An arginine juts from a strand of the target, an ArsR family transcriptional regulator from Mesorhizobium, beside helices that offer both hydrophobic and polar side chains. The binder is a 125-residue nanobody.

Target sequence: MNLSQLSSDLDKAFASLADPTRRAILERLTHEGEVAVGELAERFPTSLTAVIKHIDVLCDAGLVRRTRRGRNVCCSLVPAPMAEAKAWLERNLAFWNSSFDRLGEIVDGDKE

Starting nanobody: QVQLVESGGGVVQPGRSLRLSCAASGSTDDIQVMGWYRQAPGKQRELVASINVGYGRTNYADSVKGRFTISRDNSKNTMYLQMNSLKPEDTAVYYCYAIVLEDDDDGYVESVEYWGQGTQVTVSS

A model of the two together, with the target as the first chain:
Amino acid sequence: MNLSQLSSDLDKAFASLADPTRRAILERLTHEGEVAVGELAERFPTSLTAVIKHIDVLCDAGLVRRTRRGRNVCCSLVPAPMAEAKAWLERNLAFWNSSFDRLGEIVDGDKE
Amino acid sequence: QVQLVESGGGVVQPGRSLRLSCAASGSTDDIQVMGWYRQAPGKQRELVASINVGYGRTNYADSVKGRFTISRDNSKNTMYLQMNSLKPEDTAVYYCYAIVLEDDDDGYVESVEYWGQGTQVTVSS
């Protein structure tokens, strides 16, 4: 995977999360597993059109998939999603955690 | 594949009513949403009303709430827009649209939008 492709995938992942409705969709799927698209839309004040568009963004980012279940179409979380975004966050959180630990050492032991 | 055909447009005086119809044909079983957009000269296309096919929930633009009513006859695959108390601001081309969830080549389900050709509504003295 070249740097351009990795950056594009990372951008899609973070862009997909930059919306409170999309985050709420992901949270509901985390708790409920698989939910029919029409039923999911009933949980939100926005139109079904808007919910489908949010789901499209999440599918394009690789976080959600749609599956036909009889006469319903259901959505669910993709297993092991956002590996690149997770890795990026973990690297950057490690920096901050290390910086906070070092700050704690400075406060407690800063005397030589 | 879905085809949408609008009808019922025309020229009316302010305060009068029109009823638009949209007949859907083809692979209609997977339609999730039907609705209406409109586009006035020099303006962007805007949502007027939509209906969730399975659950029946409706949505309206603020500018038409209380005046317009969307409904659907499942047995005829036909959607209607009853437009009451029409104003000159309602002058536009009205487009029927539908959103369908279709299987793609890889076995995933994709959303696809279908549009009609539009019907002119003109509200003028």

Numbering runs sequentially along each chain, not by an antibody scheme. Every structure and outcome here is a computed prediction, and none is a laboratory measurement.

That arginine is target R68, which starts out in salt bridges with binder D30 in CDR1 and D103 in CDR3. CDR3 also covers target V37, I52 and V73, while CDR2 lies along target G38 to L48. Each design mutates the parent, meaning the best design so far, and is compared with it.

True or false: the L101F, V109Q design is predicted to outperform the starting nanobody.

Result: True, it should bind better. In CDR3, F101 keeps the leucine's contacts with target V37 and V73 and reaches I52 and R66, though its backbone hydrogen bond to R68 goes. Q109 stays against the target strand and adds a hydrogen bond to R68. Binder Y108 settles onto target R65 and R66, while binder D103 loses its salt bridge. Fuller packing may explain the gain. Both mutations carry forward.

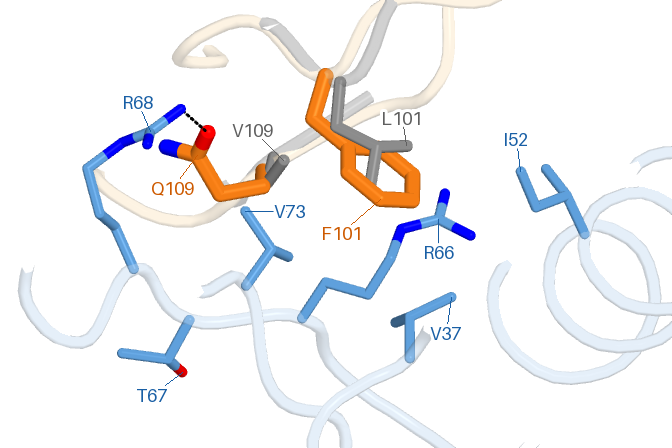
L101F and V109Q beside target V37, I52, R66, R68 and V73, with old side chains gray, new ones orange and target residues blue. In every panel, a dashed line is a polar contact in that particular model; the text counts only contacts that most of the models share.

Is it correct that Y55N with T58P improves predicted binding?

Result: Correct, and both enter the parent. In CDR2, Y55 lay against target G38, E39 and E42, whereas N55 only grazes E42. Position 58 makes no lasting contact either way, and binder N52 and R57 lose hydrogen bonds. The contacts do not explain the improvement.

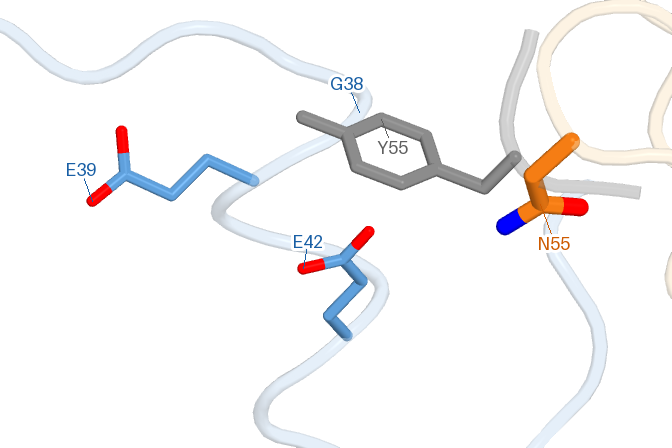
Y55N beside target G38, E39 and E42.

What do N59Q and Y108D do to binding?

Result: They are predicted to impair it. In CDR2, Q59 still rests on target S47 and adds hydrogen bonds to the T46 and S47 backbone. D108 replaces the tyrosine's hydrogen bond to target R65 with a salt bridge, but leaves R66. The ring's packing may be worth more than the new polar contacts.

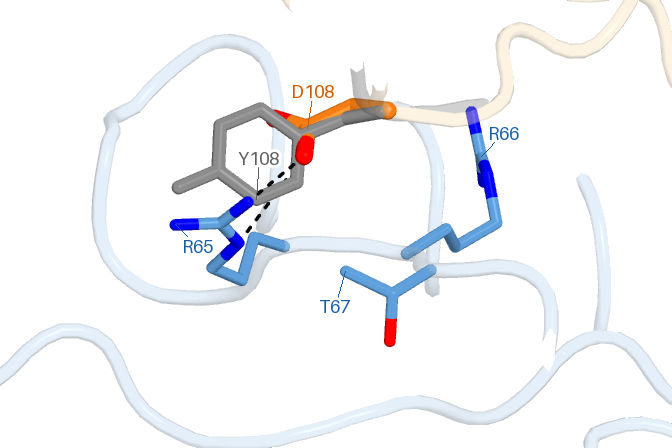
Y108D beside target R65, R66 and T67.

What is the verdict on N59T with F101E?

Result: Very unfavourable, with far weaker predicted binding. No reliable complex emerges, so the new contacts are unknown. In the parent, N59 rests on target S47 and F101 covers V37, I52 and V73. Burying a carboxylate on that hydrophobic patch is the likelier problem.

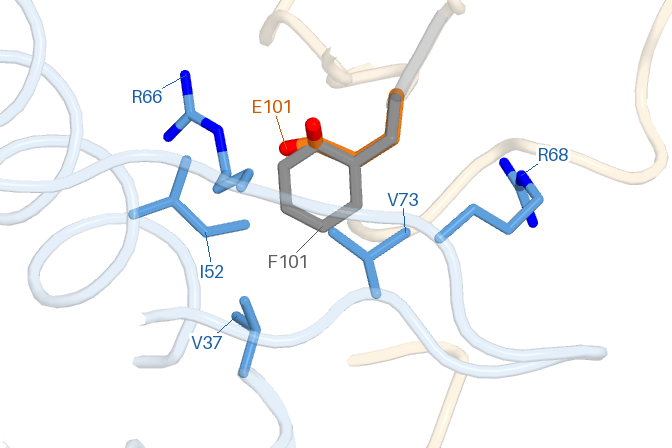
F101E laid onto the parent's pose, near target V37, I52 and V73.

Does predicted binding get better or worse with Y97F and E110Y?

Result: Worse, most likely. Lacking the hydroxyl, CDR3 residue 97 loses both its hydrogen bond and its packing with target T49. Position 110 only brushes target R66 before and after. Contacts shift elsewhere, with binder S50 bonding to T49 and binder I99 leaving it, but the lost hydroxyl is a plausible cause.

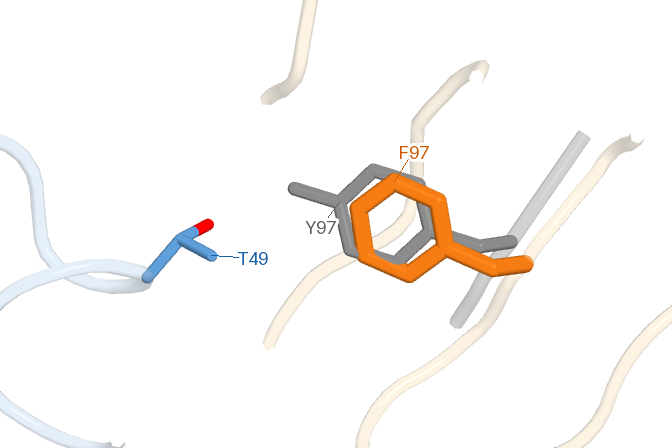
Y97F beside target T49.

True or false: D30E with Y108R would outperform the parent.

Result: False, it is predicted to underperform. E30 preserves the salt bridge to target R68. R108, however, gives up the tyrosine's hold on target R65 and R66 and puts a positive charge near R65, which probably repels it.

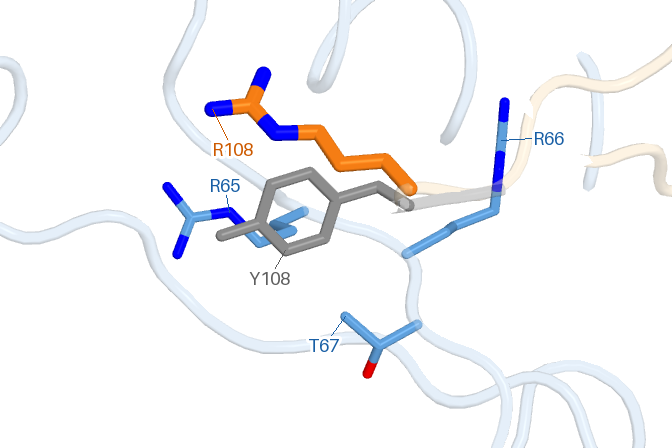
Y108R beside target R65, R66 and T67.

Is it correct that D30N with Y108V beats the parent?

Result: Incorrect; predicted binding weakens. N30 reduces the salt bridge with target R68 to a hydrogen bond. V108 touches target R65 but neither bonds to it nor reaches R66. Either mutation could matter, although a short side chain seems a poor substitute for a ring lying along arginines.

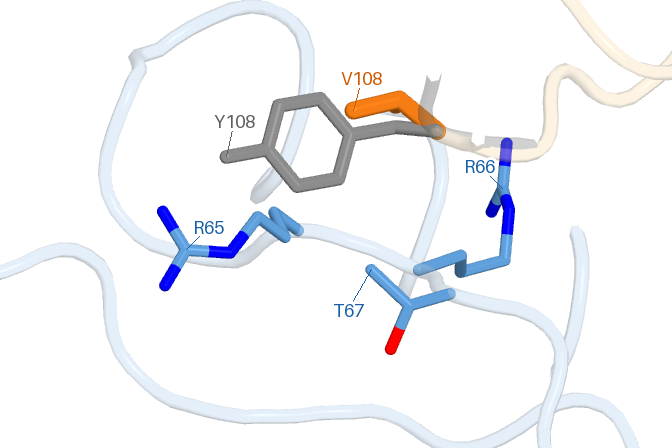
Y108V beside target R65, R66 and T67.

How do N52D and Q109R affect binding?

Result: They impair it severely in the prediction. In CDR2, D52 sits on target L48 as the asparagine did, now placing a charge against a leucine. R109 keeps the backbone bonds to target R66 but trades the hydrogen bond with R68 for a nearby like charge. Both could be costly.

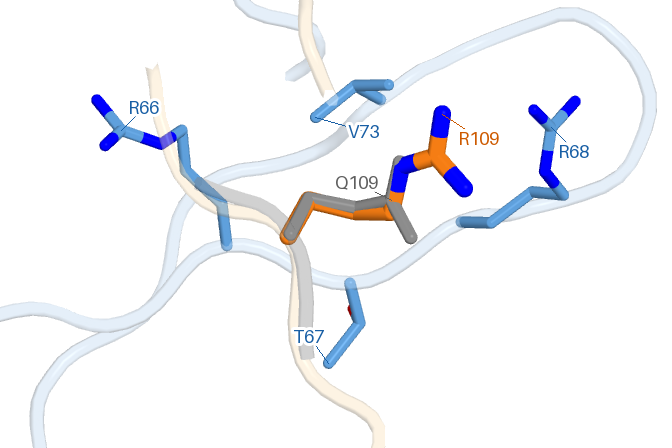
Q109R beside target R66, T67, R68 and V73.

What is the verdict on S50N with E110V?

Result: Unfavourable, with weaker predicted binding. CDR2 residue 50 still only skims target S47 and T49, and residue 110 only skims R66. These nearly unchanged contacts offer no explanation.

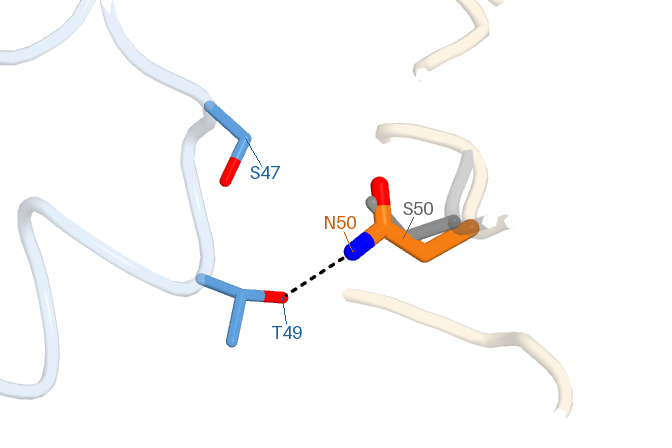
S50N beside target S47 and T49.

Is binding expected to get better or worse with Q109V and S111A?

Result: Most likely neither, so the parent stays. V109 loses the hydrogen bond to target R68 but keeps its packing and backbone bonds to R66. A111 loses the serine's bond to target D56. Binder D103 regains its R68 salt bridge, perhaps compensating. Neither lost bond appears essential.

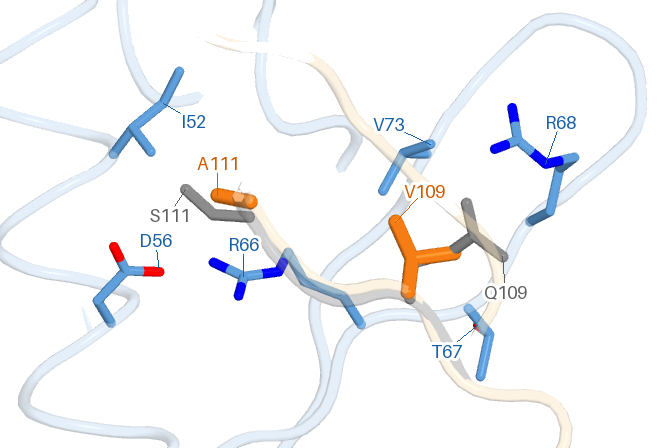
Q109V and S111A near target D56, R66, R68 and V73.

True or false: I99V with F101L would outperform the parent.

Result: False, it is predicted to fall far behind. The model finds no dependable pose. In the parent, I99 contacts target T49 and I52, and F101 also covers I52. Shrinking both CDR3 side chains may leave that hydrophobic surface underfilled.

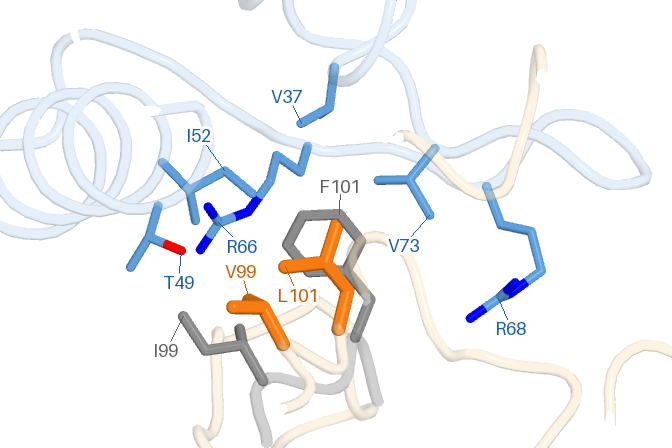
I99V and F101L near target V37, T49, I52 and V73.

Is it correct that D30S with Q109V outperforms the parent?

Result: Incorrect; predicted binding is about level, and the parent stays. S30 loses touch with the target, and V109 again keeps its place on the strand without the R68 hydrogen bond. Target R68 instead pairs with binder D103 and the backbone of binder F101, suggesting that it can swap partners.

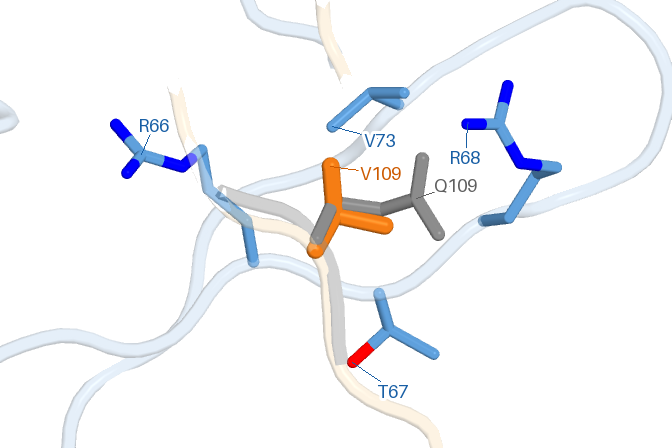
Q109V beside target R66, T67, R68 and V73.

What do Y97F and F101L do to binding?

Result: They sharply impair predicted binding. F97 loses its hydrogen bond and scarcely reaches target T49. L101 retains target V37, R66 and V73 and bonds to R68 through its backbone, but leaves I52. The earlier Y97F design suffered less, which hints that the ring at 101 matters.

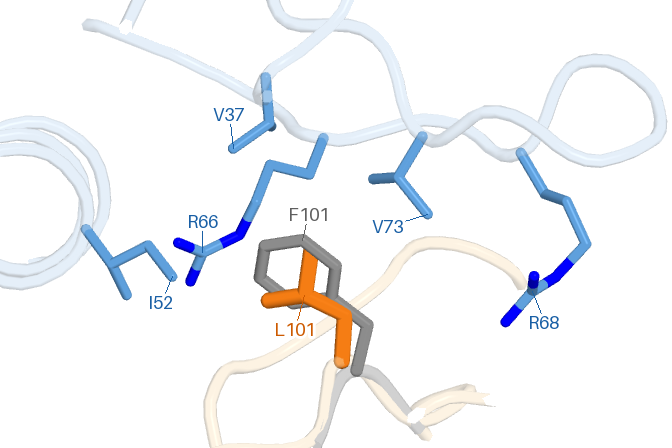
F101L beside target V37, I52, R66 and V73.

What is the verdict on D103L with S111R?

Result: Very unfavourable for predicted binding. The complex is too uncertain to read. In the parent, D103 lightly touches target R68 and S111 bonds to D56. Arginine might pair with that aspartate, but it may be too bulky, or repelled by target K53 and R66.

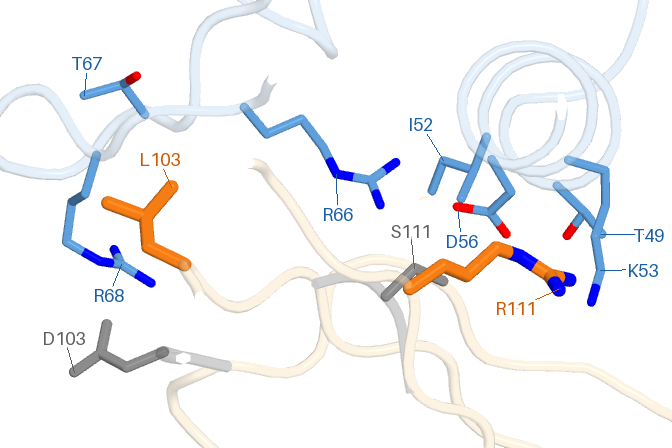
D103L and S111R laid onto the parent's pose, near target K53, D56, R66 and R68.

Does predicted binding get better or worse with S50T and I99E?

Result: Much worse, most likely. No convincing pose is found. S50 had only faint contact with target S47 and T49, whereas I99 lay against T49 and I52. A charge in place of that hydrophobic contact is the stronger suspect.

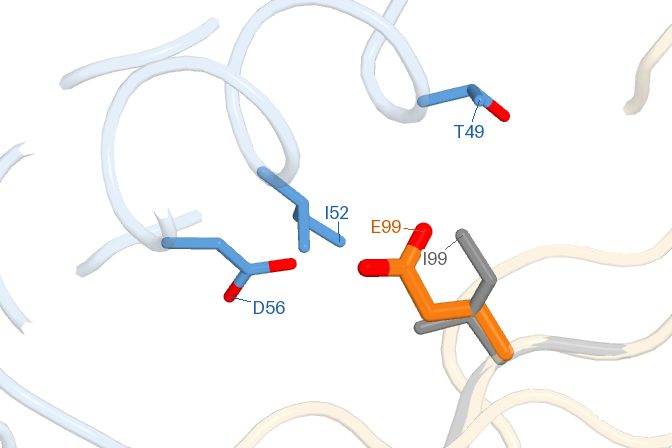
I99E laid onto the parent's pose, near target T49, I52 and D56.

True or false: D103R with Y108M would outperform the parent.

Result: False, it is expected to bind less well. R103 loses the aspartate's light contact with target R68. M108 merely grazes target R65 and R66, and binder Q109 loses a backbone bond to R66. The tyrosine may help hold CDR3 against the strand.

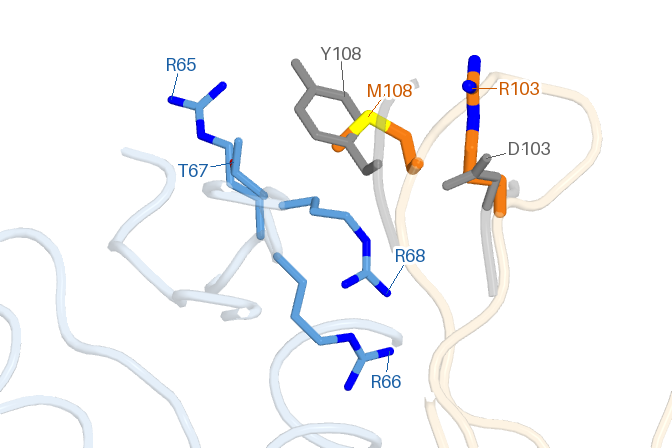
D103R and Y108M beside target R65, R66 and R68.

Is it correct that I99D with Q109N beats the parent?

Result: Incorrect; predicted binding is far poorer. The model cannot place the binder with confidence. D99 would bring a charge to target I52, and N109 shortens the side chain that reached R68. Since the short valine is tolerated at 109, suspicion falls mainly on D99.

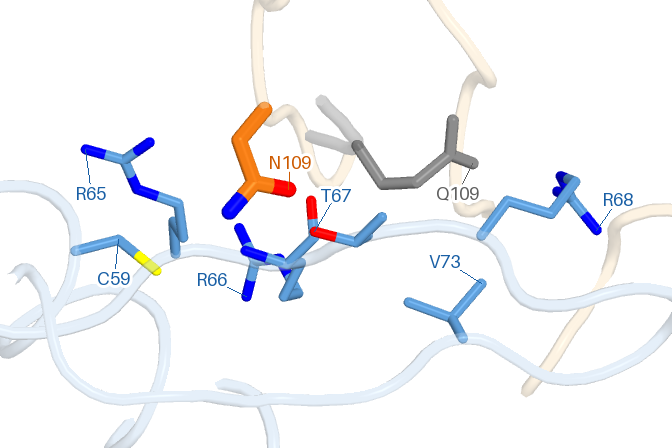
Q109N laid onto the parent's pose, near target R66, T67, R68 and V73.

How do S50H and N52F affect binding?

Result: They are predicted to impair it greatly. No trustworthy complex results. The parent has small side chains here, S50 near target S47 and T49 and N52 on L48, so rings may crowd the end of that helix.

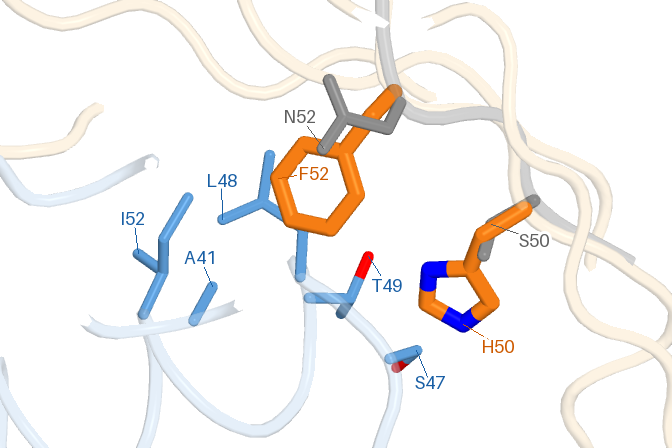
S50H and N52F laid onto the parent's pose, near target S47, L48 and T49.

What is the verdict on Q32E with S50D?

Result: Favourable: predicted binding improves, and both are kept. In CDR1, residue 32 makes only glancing contacts before and after. Where serine hardly engaged, D50 packs against target S47 and hydrogen bonds to the backbone of L48 and T49 and to the T49 side chain. Binder I99 leaves T49, and binder F101 regains its backbone bond to R68. A carboxylate suits the free amide groups at the start of a helix, which may explain why asparagine made no such bonds, though Q32E could also contribute.

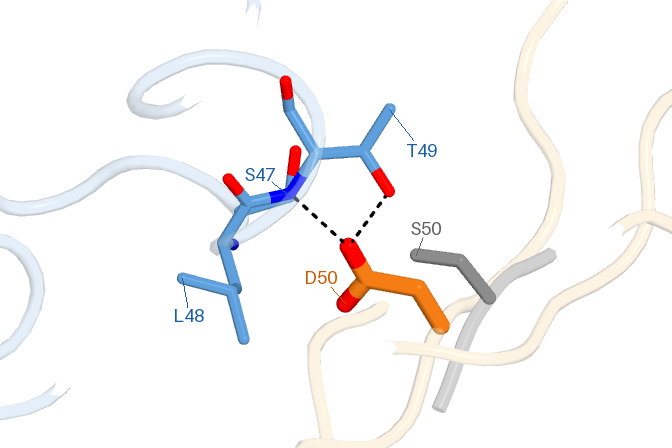
S50D beside target S47, L48 and T49.

This last design is the best overall. It carries Q32E, S50D, Y55N, T58P, L101F and V109Q, and is predicted to bind far better than the starting nanobody, with a confidently modelled interface.

Final nanobody: QVQLVESGGGVVQPGRSLRLSCAASGSTDDIEVMGWYRQAPGKQRELVADINVGNGRPNYADSVKGRFTISRDNSKNTMYLQMNSLKPEDTAVYYCYAIVFEDDDDGYQESVEYWGQGTQVTVSS

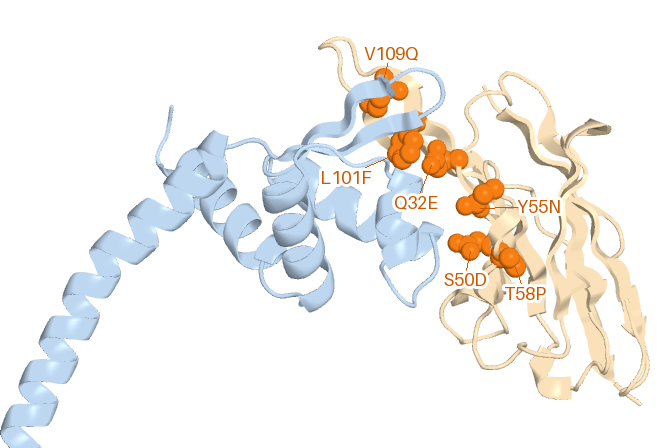
The final complex, with the target pale blue, the binder pale orange and side chains that differ from the start as orange spheres.

Because the mutations come in pairs, what this target wants is inferred from patterns. The predictions favor hydrophobic cover for target V37, I52 and V73, supplied by binder F101 and I99. They favor aspartate at binder 50 for the helix start at target L48 and T49, with Y97 also bonding to T49. Along the target strand, they favor Y108 against R65 and R66, and glutamine or valine at 109, with its backbone paired to R66.

Around the edge, binder V33 and N52 rest on target L48, binder N55 bonds to target E42, and binder E113 pairs with target K53. Binder D30 and S111 appear more replaceable.

The predictions disfavor acidic or smaller residues at binder 99 and 101, loss of the tyrosines at 97 and 108, arginines facing the target's arginine-rich strand, and rings at 50 and 52 together.